The target is an HTH domain-containing protein from Paracoccus: MPYEPNGPGWKRGATSADAAAKIAPRAETLRQMALDALRAAGEPMTADEIAARLRMDRLSIRPRISELKSAGRVVDSGQRGKTQAGKNAVRWRIAGAGGANHG

The starting binder is a nanobody, numbered sequentially along its chain: QVQLVESGGGLVQPGGSLRLSCAASGFTFSDYLSSWVRQAPGEGFEWVSSINRYGDTFDGDSAKGRFTTSRDDAKNTLYLQMSNLQPEDTGVYYCATMDDTPSGPDLDSWGQGTQVTVSS

The two are predicted to dock like this:
Amino acid sequence: MPYEPNGPGWKRGATSADAAAKIAPRAETLRQMALDALRAAGEPMTADEIAARLRMDRLSIRPRISELKSAGRVVDSGQRGKTQAGKNAVRWRIAGAGGANHG
Amino acid sequence: QVQLVESGGGLVQPGGSLRLSCAASGFTFSDYLSSWVRQAPGEGFEWVSSINRYGDTFDGDSAKGRFTTSRDDAKNTLYLQMSNLQPEDTGVYYCATMDDTPSGPDLDSWGQGTQVTVSS
């Protein structure tokens, strides 16, 4: 991984954390993939629905959704879905006017 | 020893095309999530696209409709076919691989990058 101690981090939307610098490419890639899945679906999804769409481990995706929520990049859509285990969960949508759903 | 070597960069005019390659040794691409990431001068890294171990591709906003990511498992090589290139696509392009499991070790491998320059 190219490392620049005083250089810029990730473009657009990256969460900054020194402890996560070595993890940032993985976590940031997964966050961007999750946002892409929401854009491609054109509808809100739970974290587990996003993971299923990506065909990735739900335990890899759930923390990324929490990080995106904390950063204000996704918000509760008001819709509900189910976790893999069948429990109620928030369906997330991309935040802001530029992130409005199409459906 | 894990190694990623990008190639195929160069100077092109706006609207042009390039195909980037990333040859891997020391591991098998189809066991991992693989990504193209780019960095323009003075800017942060930008996710371009990814391909998971099943071959599904995921494109960032900059890639949609213009770039195609693929993997040749027989050659253990990742590709980025770029078309309709514009000056804002100028930068160093890196391929990277990572484990997609929460408990596995991160295979945090990046190549040295290949320069793409788009100028009129």

The site spans helical target residues, including P25, R26, T29, M33 and D36, and loop residues W10, K11 and R55 to D57. The binder meets it with its framework and all three CDRs. Every structure and outcome here is computed rather than measured. Each round edits the reference, the best design so far, and edited positions always belong to the binder.

## Round 1: Positions 54 and 58

Do Y54->G and F58->W together raise, lower or preserve predicted binding? They lower it sharply.

In the reference, these CDR2 aromatics rest against the target, Y54 on R55 and F58 on M33 and L54. The variant finds no reliable placement. Glycine removes a contact surface and tryptophan may crowd its neighbours, so either could be responsible.

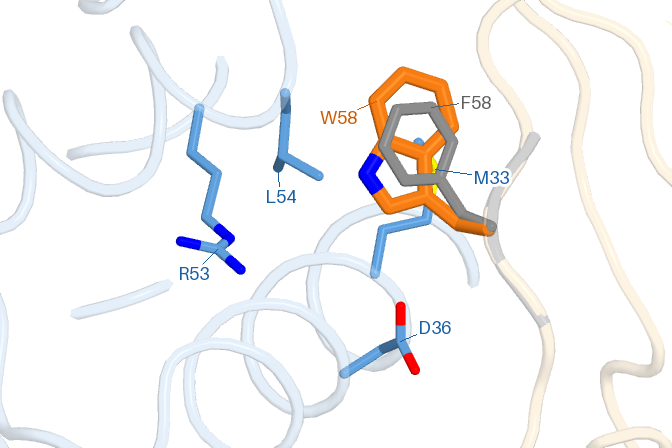
F58->W laid onto the earlier pose near target M33 and L54, with the old side chain gray, the new one orange and target residues blue. Each close-up shows one of several predicted models, with close polar atoms joined by dashes; the description keeps to bonds found in a majority of the models.

## Round 2: Positions 100 and 108

Suppose we swap in D100->H and D108->Y: is that an upgrade? No, a large predicted downgrade.

In CDR3, D100 lies against target M56, while D108 only grazes target M1 and K22. With both acids replaced by rings, the model cannot settle on a pose. Added bulk or lost charge could each matter.

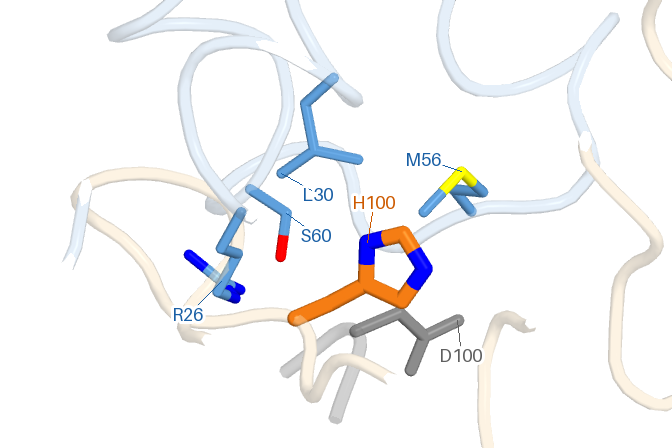
D100->H laid onto the earlier pose, near target R26, M56 and S60.

## Round 3: Positions 56 and 102

What verdict describes the predicted effect of D56->H with P102->S? Decline, and a steep one.

D56 in CDR2 forms a salt bridge with target R55, and P102 in CDR3 sits against target D57 and L59. No dependable pose remains. Histidine lacks the negative charge and serine lacks proline's rigidity, but the pair hides their separate effects.

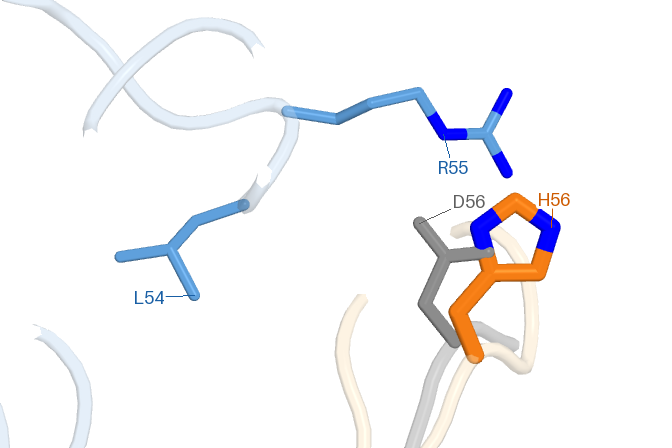
D56->H laid onto the earlier pose, beside target L54 and R55.

## Round 4: Position 56

Were the binder to carry D56->S alone, how would it fare? Likely far worse than the reference.

Serine can form hydrogen bonds, but cannot replace the charge pairing with target R55, and the pose is again uncertain. This single edit suggests that the salt bridge helps anchor CDR2.

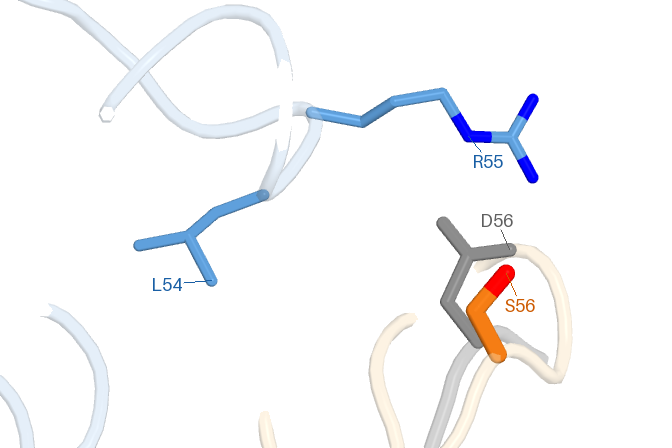
D56->S laid onto the earlier pose, beside target L54 and R55.

## Round 5: Positions 50 and 52

Is S50->N with N52->T beneficial, detrimental or neutral? Strongly detrimental, by prediction.

In CDR2, S50 fits against target M33, and N52 hydrogen-bonds to the backbone of target L54. The variant has no trustworthy pose. Asparagine may be too large at 50, or threonine too short to reach that backbone from 52.

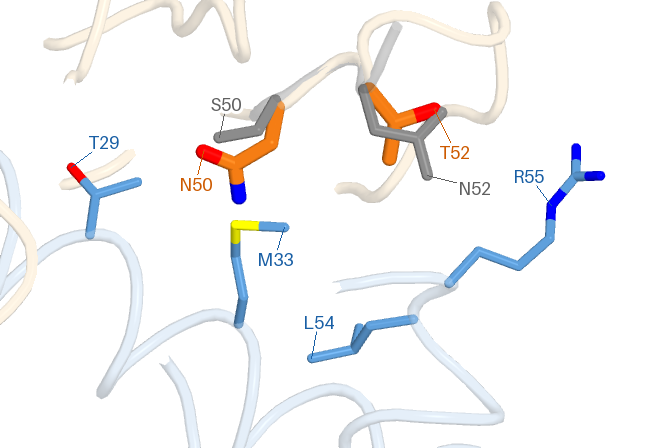
S50->N and N52->T laid onto the earlier pose, near target M33 and L54.

## Round 6: Position 101

A colleague thinks T101->P binds more poorly than the reference; is that so? No, it is predicted to bind more strongly.

T101 makes a backbone hydrogen bond to target R26, whereas P101 rests against target D57. Its CDR3 neighbours gain too: D100 now hydrogen-bonds to target S60 and the backbone of D57, and P102 reaches S60. Proline restricts the backbone, plausibly holding the loop in a shape that suits this surface. The reference now carries P101.

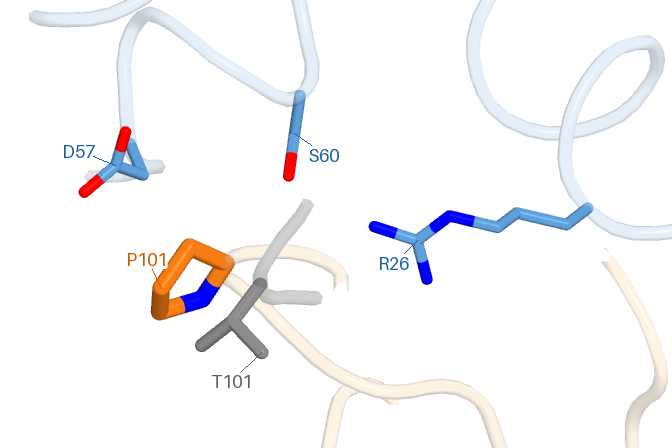
T101->P with target R26, D57 and S60.

## Round 7: Positions 33 and 54

Do L33->F and Y54->D raise, lower or preserve predicted binding? They lower it greatly.

L33 in CDR1 nestles against target M33 and M56, and Y54 lies along target R55. The variant gives no convincing pose. Phenylalanine may overfill the space by the methionines, and an acid at 54, though opposite in charge to R55, gives up the ring's broad surface.

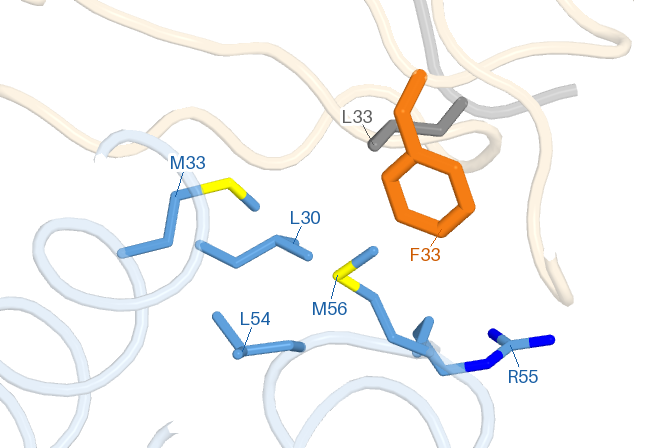
L33->F among target L30, M33 and M56.

## Round 8: Positions 100 and 106

Suppose we try D100->Y with D106->F: is that an upgrade? No, the model predicts a severe downgrade.

D100 now supplies hydrogen bonds to target D57 and S60, while D106 merely skirts target A24, R26 and A27. The variant cannot be placed with confidence. A ring at 100 probably disrupts that close polar fit, although both rounds testing one include a second edit.

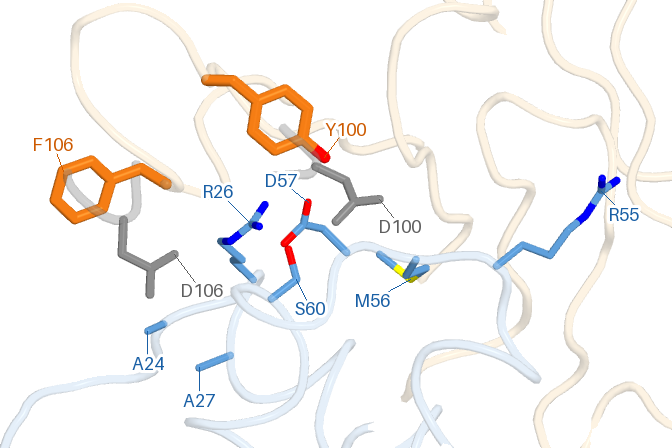
D100->Y and D106->F laid onto the earlier pose, near target R26, D57 and S60.

## Round 9: Positions 52 and 108

What is the predicted consequence of N52->T with D108->N? Decline, by a wide margin.

T52 loses the hydrogen bond to target L54 and only brushes the surface. In this reference, D108 lies against target R26 and hydrogen-bonds to its backbone, but N108 keeps no lasting contact. Binder P102 also trades target L59 for R26. Both edits remove polar attachments, so either may account for the drop.

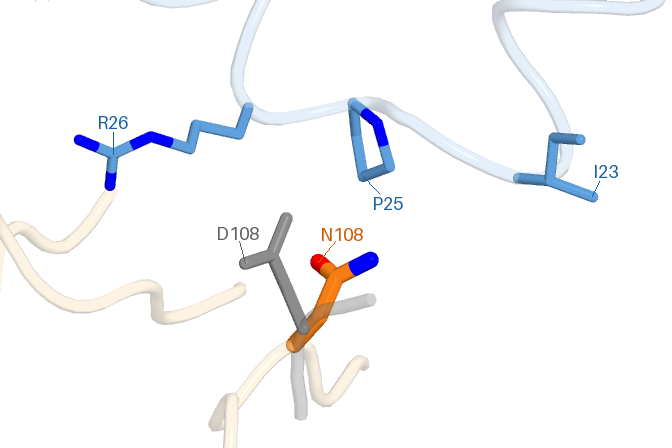
D108->N near target I23, P25 and R26.

## Round 10: Position 54

How would a binder carrying Y54->L fare? Likely worse than the reference.

Leucine still lies against target R55, so the contacts do not explain the loss. Perhaps tyrosine's flat ring suits arginine's charged group better in this setting.

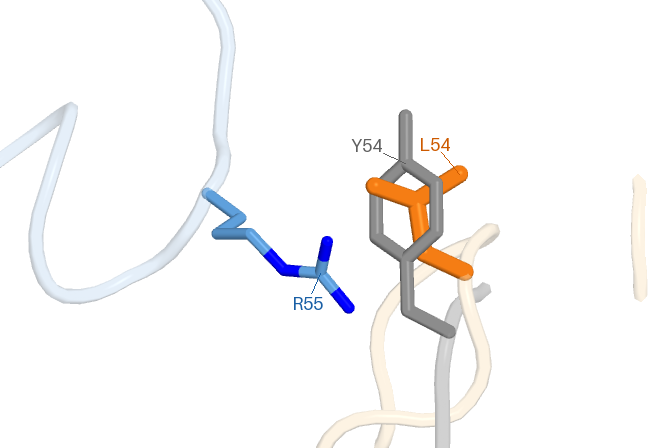
Y54->L beside target R55.

## Round 11: Positions 59 and 98

Which label fits D59->H with M98->F: beneficial, detrimental or neutral? Beneficial, according to the model.

Position 59 in CDR2 only grazes target D36 before and after, though histidine removes a negative charge near that acid. F98 in CDR3 covers target R26 and T29 as methionine does, with a more rigid side chain. Framework W110 moves from target P25 to A24. Less repulsion or a snugger fit could explain the gain, and both edits enter the reference.

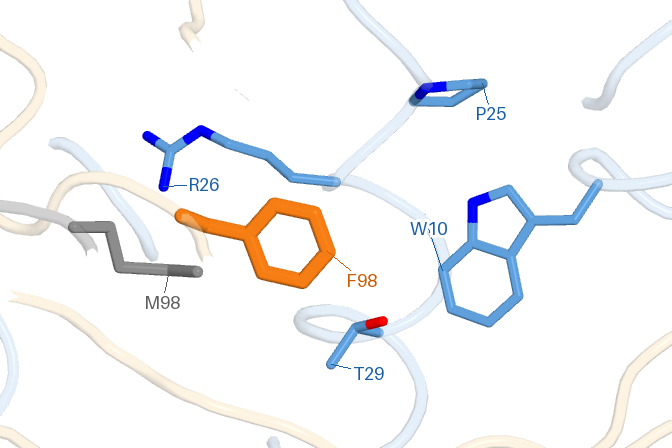
M98->F near target P25, R26 and T29.

## Round 12: Positions 54 and 59

Is my colleague correct that Y54->R with H59->D binds more poorly than the reference? Yes, the prediction agrees.

R54 still touches target R55, but puts positive charge beside positive charge. D59 brings an acid back near target D36, and binder W110 returns from target A24 to P25. Repulsion is plausible at either edited position, so this does not establish the value of H59 alone.

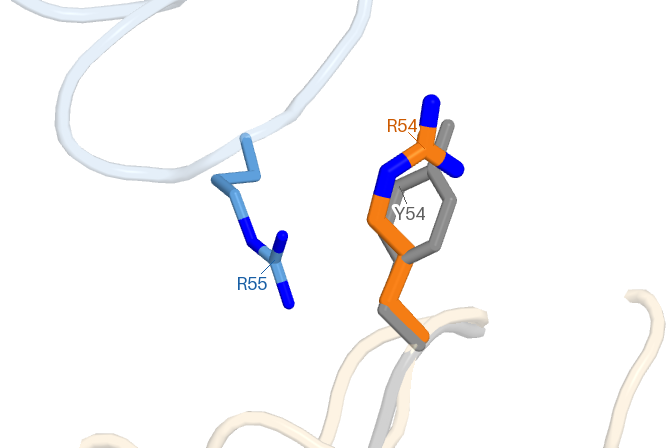
Y54->R beside target R55, with the old binder laid onto the new pose.

## Round 13: Positions 50 and 56

Does S50->A with D56->N raise, lower or preserve predicted binding? It lowers it.

A50 keeps the contact with target M33, but neutral N56 loses the salt bridge and scarcely reaches target R55. The binder shifts: its L33 and S35 gain target T29, while its W47 leaves target M33 and D36. The lost charge is the likelier cause, given round 4.

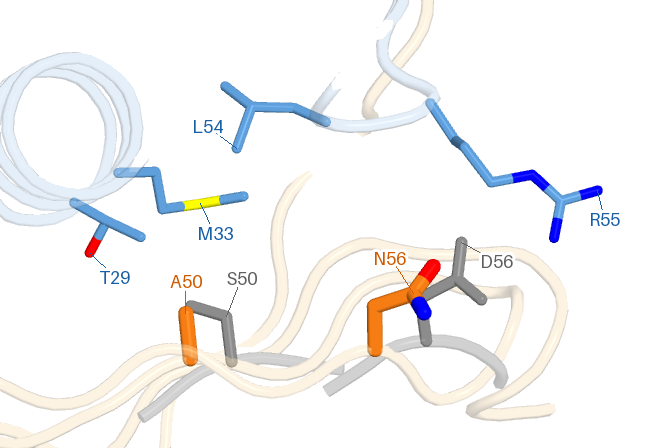
S50->A and D56->N with target M33, L54 and R55.

## Round 14: Positions 50 and 54

Suppose we introduce S50->T and Y54->S: an upgrade? No, a predicted downgrade.

T50 still meets target M33, but S54 has no stable hold on the target, and the pose moves. Serine seems too short to cover R55, though threonine's extra methyl group may also displace the binder.

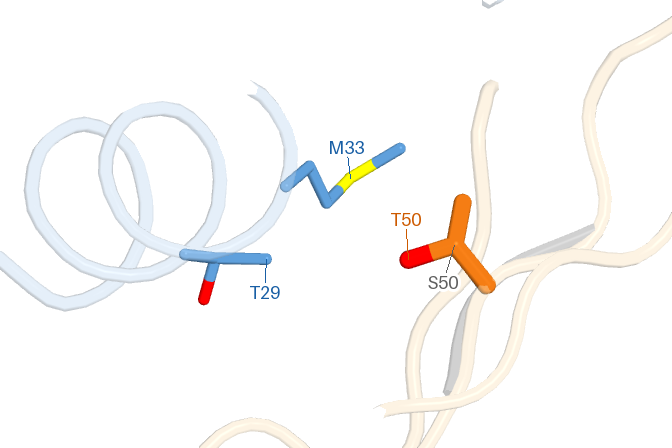
S50->T near target T29 and M33, with the old binder laid onto the new pose.

## Round 15: Positions 98 and 107

What verdict captures the predicted effect of F98->L with L107->F? Decline.

L98 keeps target R26 but exchanges T29 for L30. Position 107 in CDR3, previously without a steady partner, gains a backbone hydrogen bond to R26. As the pose shifts, however, binder D99 loses its own bond to R26 and framework V37 leaves target W10. The new contacts apparently fail to repay those losses.

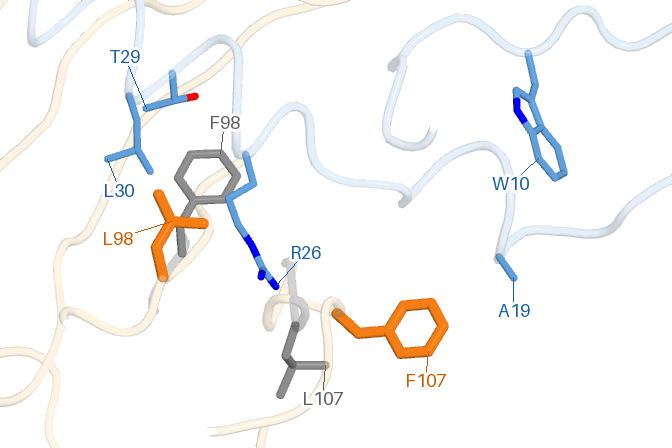
F98->L and L107->F near target R26, T29 and L30.

## Round 16: Positions 54 and 99

Were the binder to carry Y54->L and D99->A, how would it fare? Likely better than the reference.

L54 stays against target R55. A99 in CDR3 retains the hydrogen bond to target R26, which uses the backbone and needs no acidic side chain. Binder F98 gains target P25, and W110 moves there from A24. Since Y54->L alone loses in round 10, D99->A may drive the gain, but the reference has changed since then, leaving the credit uncertain. Both edits are kept.

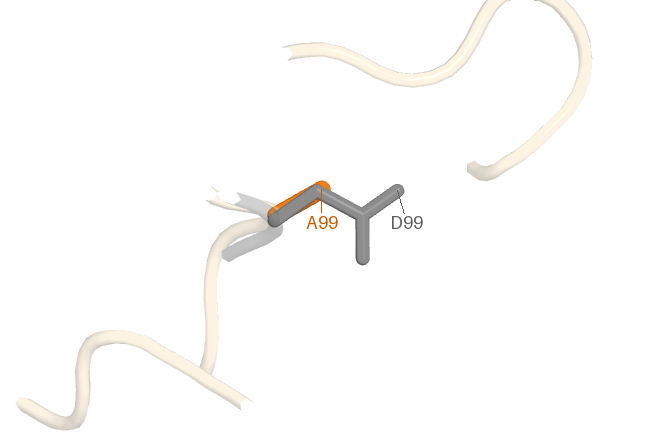
D99->A with the old binder laid onto the new pose and no target residue close enough to draw.

## What the target wants

The best design carries Y54->L, D59->H, M98->F, D99->A and T101->P, and is predicted to bind far better than the start, with a confidently modelled interface: QVQLVESGGGLVQPGGSLRLSCAASGFTFSDYLSSWVRQAPGEGFEWVSSINRLGDTFHGDSAKGRFTTSRDDAKNTLYLQMSNLQPEDTGVYYCATFADPPSGPDLDSWGQGTQVTVSS

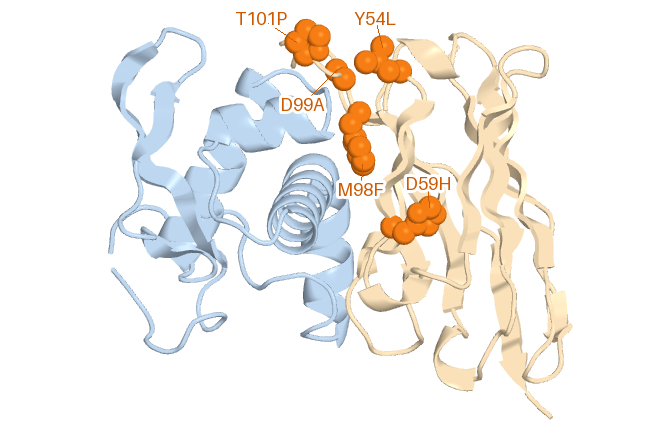
The final complex, with the target pale blue, the binder pale orange and side chains that differ from the start as orange spheres.

In CDR2, the predictions most clearly favor an acid at binder position 56, facing target R55. They also support N52 for its hydrogen bond to target L54, and tyrosine or leucine at 54 to cover R55. Around target M33, the best design retains hydrophobic L33, W47 and F58 beside a small S50. Its untested framework contacts include V37 and F45 on target W10, and salt bridges from E46, D61 and K64 to target K11, R39 and D36 respectively.

In CDR3, the predictions favor proline at 101, between the hydrogen-bonding D100 and P102, against the target's D57 to S60 stretch. Binder F98, the backbone of A99, and D108 attend to target R26.

Above all, they argue against removing the charge at 56. More tentatively, because the evidence comes from paired edits, they discourage larger side chains at 33, 50, 58 and 100, tiny or charged ones at 54, and an acid at 59.